Interviewer: The target is an alkaline proteinase inhibitor/outer membrane lipoprotein Omp19 domain-containing protein from Methylobacteriaceae, possibly a single domain of it: MVATGRSSVVGSWNATDAAGSCKVSLSSTPSLDLYKASAAGCGNKDLAKVSAWDFRDGEVYLYQPGGTVTARLRQAGGGLEGALSKSGAQLSMAR

The starting design is a 65-residue minibinder: GYSEREYRRYREREIEEELLRYNDEELESYLRFIRERNRARGGERQAQIERLVRRLLRRRRRRRA

Predicted complex (target, then binder):
């Protein structure tokens, strides 16, 4: 089943960037005007700060405390692809 | 109804408690963030959050002064 909505991306993901791989969890639990997220074991400092996410226009936005965007990820096949906002470096998430 | 008013107050307290965990820089950043979201597409929830963020920033300013 091809998922197209917010609920389809809820869950645990393996995130990969230039600093290596780590776990990013996307939850359906509300957090302010966003949804709760967490990152574990991430080498990239901005990715490690991820605390919230939102689903906008078919894309996943990852946020740090204070609303700073860490990444915007497009759905690509069964994964998510995009760039870290600060550095422009590639970020992919798969599960 | 009466339970709806209580629910709104309960949600306001939850939002405020979450924002209190932010440090000053994070709270100031979030004000910019929520203002932009309200400008693009306003809603009661976002407006409520913005009001709470502004209130908390005023309180922190008083404490630092």
């Amino acid at each position: 089943m091809v998922a197209t909505g917010r609920s389809s991306v809820v869950g645990s993901w393996n995130a990969t960037d230039a600093a290596g791989s780590c776990k990013v969890s996307l939850s359906s639990t509300p957090s302010l005007d966003l949804y709760k997220a967490s990152a574990a074991g991430c080498g990239n400092k901005d990715l490690a700060k991820v605390s919230a996410w939102d689903f906008r226009d078919g894309e996943v936005y990852l946020y740090q405390p204070g609303g700073t965007v860490t990444a915007r990820l497009r759905q690509a096949g069964g994964g998510l692809e995009g760039a870290l906002s600060k550095s422009g470096a590639q970020l992919s998430m798969a599960r | 109804g009466y339970s709806e008013r209580e629910y709104r107050r309960y949600r306001e307290r939850e939002i405020e408690e979450e924002l209190l965990r932010y440090n000053d820089e994070e709270l100031e950043s979030y004000l910019r963030f929520i203002r932009e979201r309200n400008r693009a597409r306003g809603g009661e929830r976002q407006a409520q959050i913005e009001r709470l963020v502004r209130r908390l920033l005023r309180r922190r300013r008083r404490r630092r002064a």

Where do they meet?

Designer: All structures and binding outcomes here are computed predictions, not measurements. The binder's three helices meet two target loops, one carrying Ser31, Leu32, Asp33 and Leu34, the other Pro65, Gly66, Gly67 and Thr68. Nearby target strands supply Asp54, Arg56 and Tyr63. Each round mutates the reference, meaning the best binder so far, and is compared with it.

Interviewer: What does p.Arg45Asn do?

Designer: Arg45, in helix 3, hydrogen-bonds to the backbone of target Leu32. The mutation is predicted to be neutral, so the reference stays. Asparagine only grazes target Leu32 and Asp33, suggesting that the bond is dispensable here.

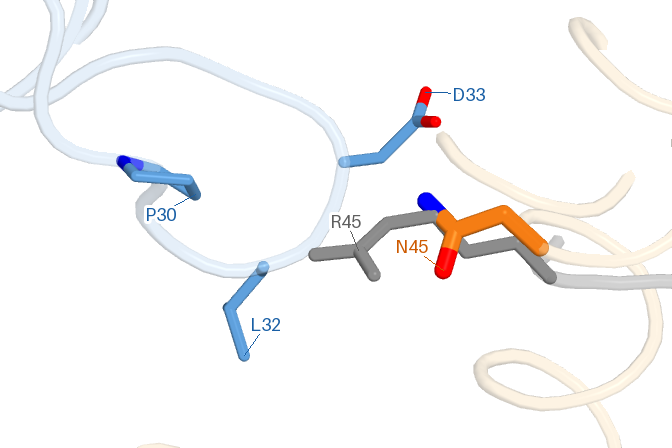
Binder p.Arg45Asn near target Pro30, Leu32 and Asp33, with the old side chain gray, the new one orange and target residues blue. These views use one predicted model apiece and draw its polar contacts as dashes; some don't hold up in repeat predictions, and the text doesn't count them.

Interviewer: And p.Leu19Met, p.Phe33Gln and p.Ile49Val together?

Designer: Leu19 in helix 1 touches target Leu32, Phe33 in helix 2 covers target Leu34, Tyr63 and Gly67, and Ile49 in helix 3 meets target Leu32 and Asp33. The calculation disfavors the set. No reliable placement emerges; weaker hydrophobic packing is plausible, but no single mutation can be blamed.

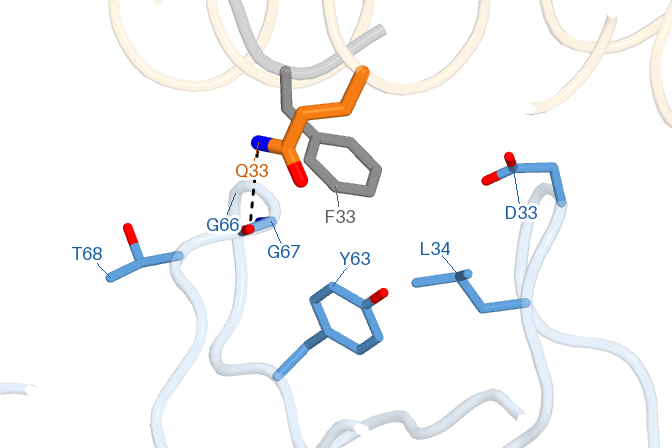
Binder p.Phe33Gln near target Leu34, Tyr63 and Gly67.

Interviewer: What about p.Glu18Ile?

Designer: Glu18, in helix 1, hydrogen-bonds to target Ser31 and the Leu32 backbone. The swap is expected to make little difference and is not kept. Isoleucine loses those bonds but still rests against Leu32, so nonpolar contact may compensate.

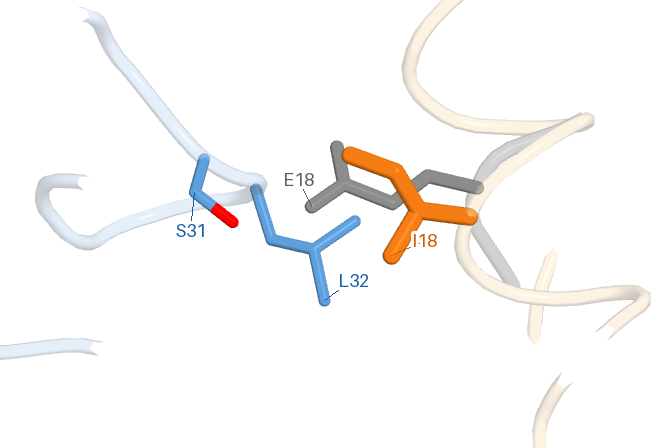
Binder p.Glu18Ile beside target Ser31 and Leu32.

Interviewer: How do p.Glu18Met, p.Phe33His and p.Arg37Tyr fare?

Designer: Besides Glu18's bonds and Phe33's packing, this alters Arg37 in helix 2, which forms salt bridges with target Asp33 and Asp54. The combination is expected to hurt. Its geometry is uncertain, though removing a positive charge beside those aspartates may contribute.

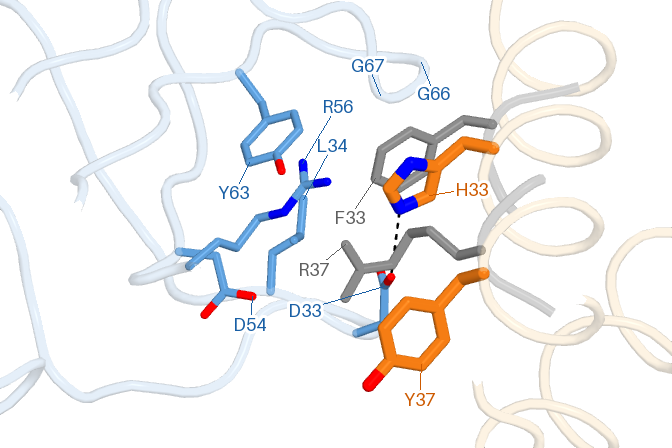
Binder p.Phe33His and p.Arg37Tyr near target Asp33, Asp54, Arg56 and Tyr63.

Interviewer: And p.Phe33Tyr alone?

Designer: This adds a hydroxyl to the ring lying against target Leu34, Tyr63 and Gly67. The prediction is neutral, leaving the reference unchanged. Tyrosine keeps that packing and hydrogen-bonds to target Asp33, perhaps merely replacing a bond to water.

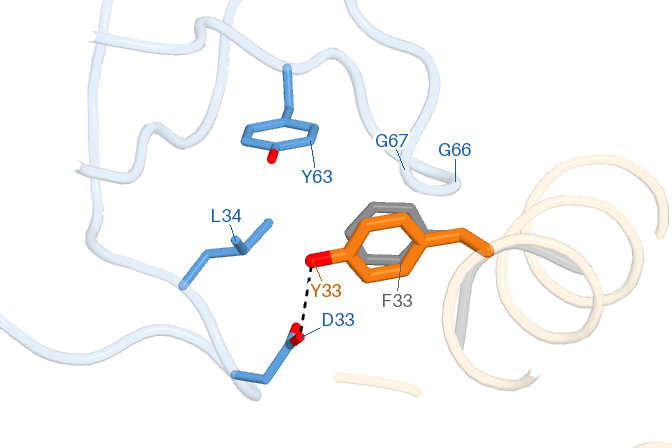
Binder p.Phe33Tyr near target Asp33, Leu34 and Tyr63.

Interviewer: What of p.Glu18Asp, p.Leu19Glu and p.Gln46Arg?

Designer: Glu18 and Leu19 both contact target Leu32, while Gln46 in helix 3 touches target Asp33. This round is predicted to be strongly deleterious. The binder has no dependable position, but putting a carboxylate against a hydrophobic leucine is a likely cost.

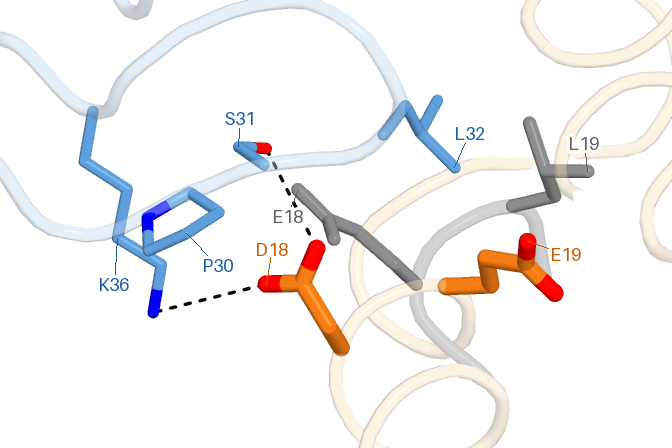
Binder p.Glu18Asp and p.Leu19Glu near target Ser31, Leu32 and Lys36.

Interviewer: What happens with p.Glu26Ala and p.Tyr30Ala?

Designer: Both sit in helix 2. Glu26 touches target Pro65, and Tyr30 lies against target Leu32 and Gly66, with a backbone-to-backbone hydrogen bond to Gly66. The pair is heavily disfavored by the calculation. The new contacts are unresolved; alanines probably leave too little surface to support the target loops.

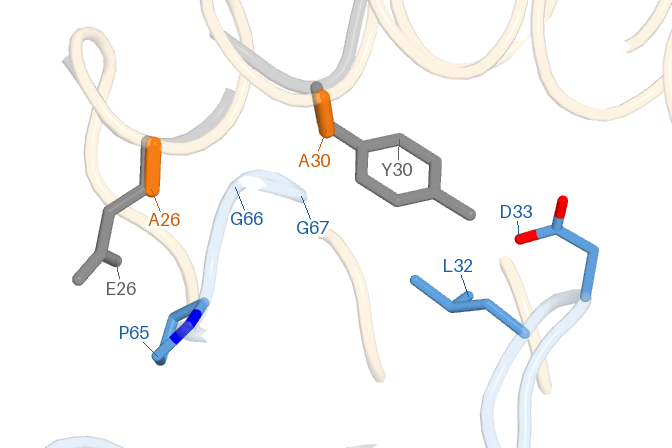
Binder p.Tyr30Ala and p.Glu26Ala, overlaid on the earlier pose, near target Leu32, Pro65 and Gly66.

Interviewer: And p.Tyr22Phe, p.Tyr30Ile and p.Ile34Val?

Designer: Tyr22, in a binder loop, touches target Leu32 and Pro65, Tyr30 spans the two target loops, and Ile34 in helix 2 meets target Asp33. Together the mutations are expected to hurt badly. No trustworthy arrangement appears. Isoleucine branches close to the backbone and may fit position 30 poorly, though its effect is not isolated.

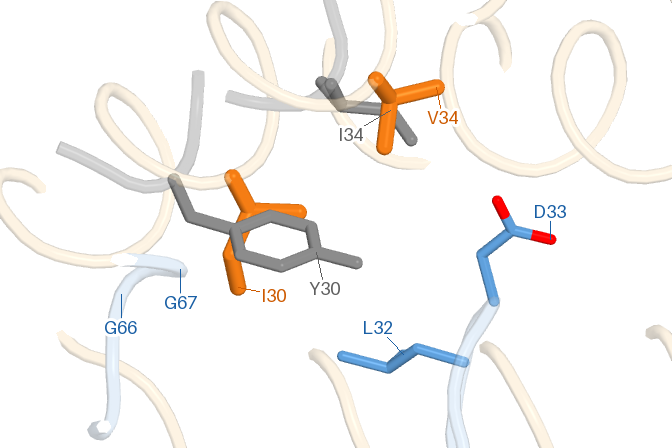
Binder p.Tyr30Ile and p.Ile34Val near target Leu32, Asp33 and Gly66.

Interviewer: How about p.Tyr30Phe?

Designer: The ring against target Leu32 and Gly66 loses its hydroxyl. The calculation has no real preference, so tyrosine stays. Phenylalanine preserves the packing and the backbone bond, implying that the hydroxyl adds little.

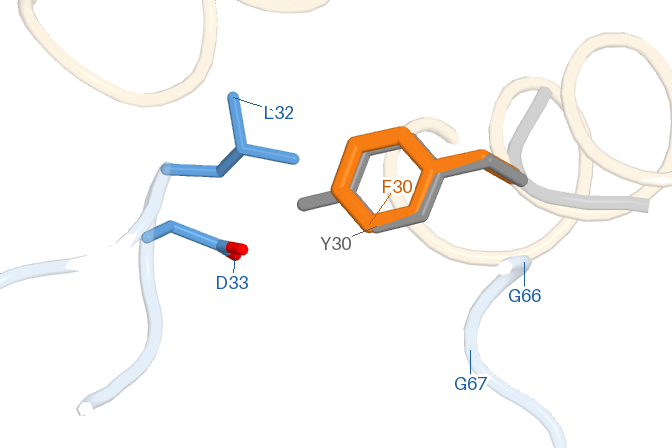
Binder p.Tyr30Phe near target Leu32 and Gly66.

Interviewer: What does p.Leu19Tyr do?

Designer: Leu19 sits against target Leu32. This mutation alone is predicted to be highly deleterious. Without a reliable complex the reason is an inference, but a bulky ring with a polar tip may not fit where the leucines meet.

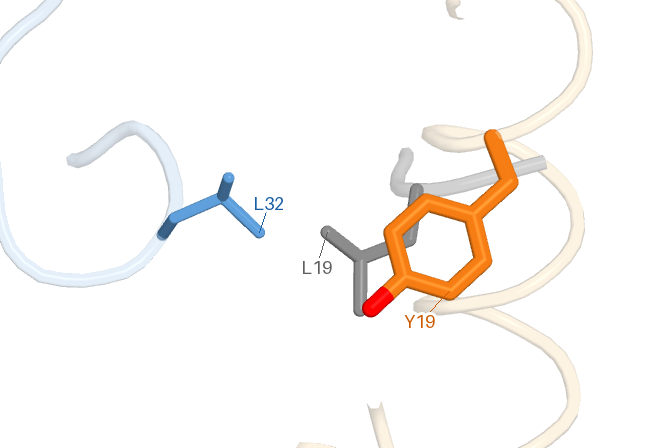
Binder p.Leu19Tyr, overlaid on the earlier pose, beside target Leu32.

Interviewer: And p.Leu19Tyr with p.Glu26Ser?

Designer: The original residues touch target Leu32 and Pro65, respectively. The calculation strongly disfavors the pair, and placement is again uncertain. Tyr19 could account for the loss, so this says little about serine.

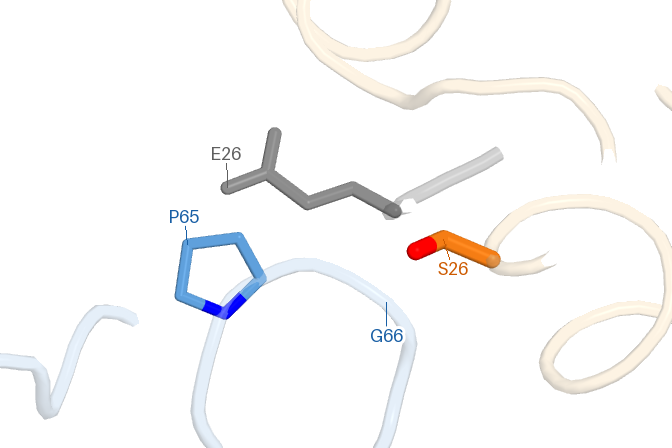
Binder p.Glu26Ser near target Pro65 and Gly66.

Interviewer: What about p.Phe33Val with p.Gln46Thr?

Designer: Phe33 covers target Leu34, Tyr63 and Gly67, and Gln46 meets target Asp33. The pair is expected to help and becomes the reference. Val33 retains only the Gly67 contact, while Thr46 just brushes Asp33. Binder Arg37 now lies against target Leu34, giving up its bridge to Asp54 but escaping the like charge of Arg56. The smaller valine may allow that shift, though neither mutation can take sole credit.

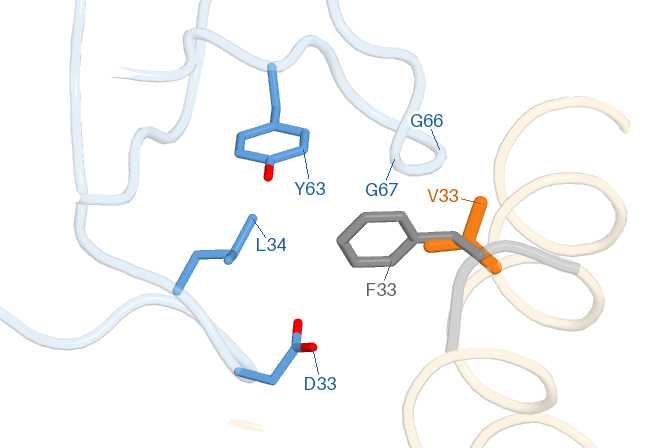
Binder p.Phe33Val near target Leu34, Tyr63 and Gly67.

Interviewer: How do p.Tyr10Arg, p.Ile34Val and p.Asn38Ala fare?

Designer: In this reference, Tyr10 in helix 1 touches target Pro30 and Leu32 and hydrogen-bonds to the Leu32 backbone. Ile34 meets target Asp33, while Asn38 in helix 2 has no consistent partner. The set is predicted to be deleterious. Arg10 and Ala38 make no lasting contact, and Val34 hardly reaches Asp33. Binder Arg41 gains a salt bridge to target Asp54, but lost packing and binder Arg37's return toward target Arg56 may outweigh it.

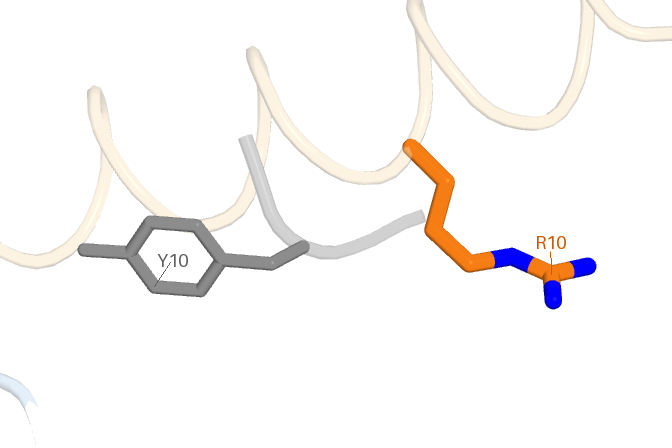
Binder p.Tyr10Arg, with the old binder overlaid on the new pose and no target residue near enough to draw.

Interviewer: And p.Tyr30Gln?

Designer: Tyr30 still contacts target Leu32 and Gly66, and here also hydrogen-bonds to target Asp33. Glutamine is favored by the calculation and is carried forward. It keeps the Leu32 and Gly66 contacts and trades the Asp33 bond for one to the target's Gly67 backbone. A flexible amide plausibly suits a glycine loop, whose backbone is easy to reach. Packing also shifts elsewhere, with binder Thr46 settling against target Asp33 as binder Ile34 withdraws.

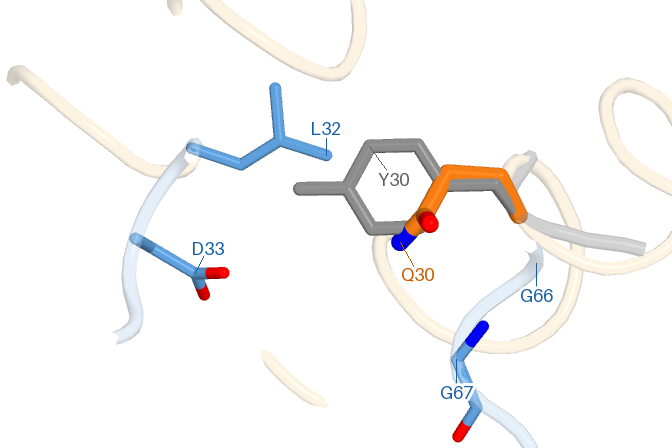
Binder p.Tyr30Gln near target Leu32, Gly66 and Gly67.

Interviewer: What comes of p.Tyr22Leu, p.Ser29Asn and p.Ile49Val?

Designer: Tyr22 now touches only target Pro65, Ser29 in helix 2 hydrogen-bonds to the target's Gly66 backbone, and Ile49 meets target Leu32 and Asp33. Predicted to be beneficial, all three enter the reference. Leu22 and Val49 keep their predecessors' contacts, while the longer Asn29 bonds to both Gly66 and target Thr68. Binder Arg45 and Thr46 gain hydrogen bonds to the target's Leu32 backbone and Asp33, respectively. These bonds may outweigh some packing lost elsewhere, but the mutations' contributions cannot be separated.

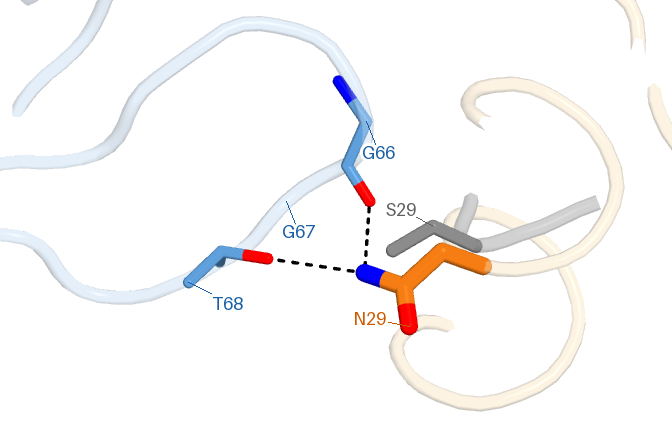
Binder p.Ser29Asn near target Gly66, Gly67 and Thr68.

Interviewer: What about p.Ile34Thr with p.Arg37Tyr?

Designer: Ile34 only skims target Asp33, whereas Arg37 forms a salt bridge with it and leans on target Leu34. The pair is expected to hurt. The binder sits differently, with Tyr37 hydrogen-bonding to target Asp54 and Arg56, and Thr34 grazing target Val69. These contacts apparently fail to replace arginine's hold on the loop.

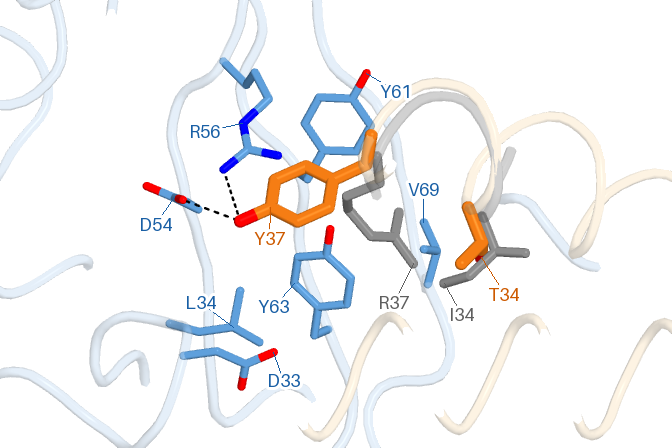
Binder p.Arg37Tyr and p.Ile34Thr near target Asp54, Arg56 and Val69, with the old binder overlaid on the new pose.

Interviewer: And p.Gln30Thr with p.Arg41Glu?

Designer: Gln30 nestles against target Gly66, their backbones hydrogen-bonded. Arg41, in helix 2, bridges to target Asp54 and touches Arg56 despite the like charge. The calculation strongly disfavors this round. Thr30 bonds to the Gly66 backbone but loses the packing, and Glu41 has no stable contact. Repulsion from Asp54 and threonine's shorter reach may both contribute.

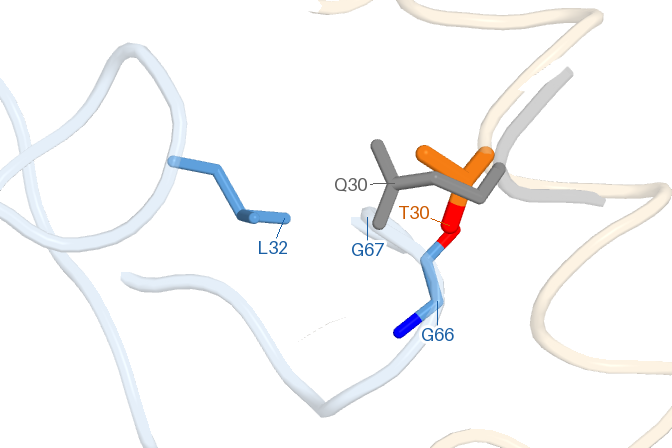
Binder p.Gln30Thr near target Leu32, Gly66 and Gly67.

Interviewer: Which design comes out best overall?

Designer: The one carrying p.Tyr22Leu, p.Ser29Asn, p.Tyr30Gln, p.Phe33Val, p.Gln46Thr and p.Ile49Val. It is strongly favored over the start, with a confidently predicted interface: GYSEREYRRYREREIEEELLRLNDEELENQLRVIRERNRARGGERTAQVERLVRRLLRRRRRRRA

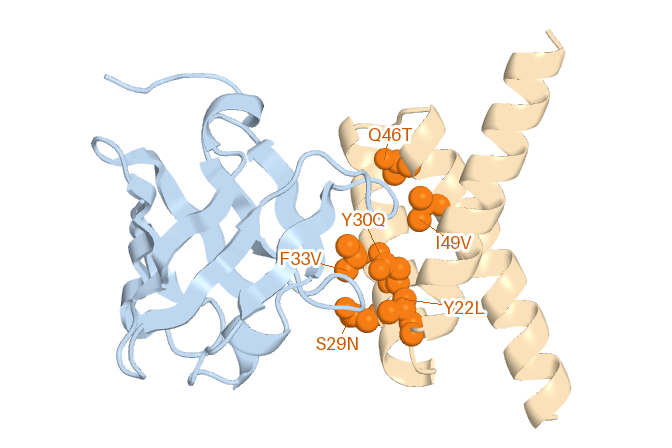
The final complex, with the target pale blue, the binder pale orange and side chains that differ from the start as orange spheres.

Interviewer: So what does this target want from a binder?

Designer: The predictions favor aliphatic packing around target Leu32, notably from binder Leu19, with Val49 alongside. Binder position 18 accepts glutamate or isoleucine.

Along the target's Pro65 to Thr68 loop, they favor a combination of packing from binder Leu22, Glu26 and Val33 and hydrogen bonds from Asn29 and Gln30. Glutamine at 30 is the only gain shown in isolation, and neither position 30 nor 33 needs a ring.

Opposite the target's aspartates, they favor positive charges and hydrogen-bond donors: binder Arg37 and Thr46 for Asp33, and Arg41 for Asp54.

The clearest thing to avoid is tyrosine at binder position 19. With less certainty, because those mutations come in groups, the predictions also disfavor acidic residues at 19 or 41, tyrosine at 37, and very small or beta-branched side chains at 30.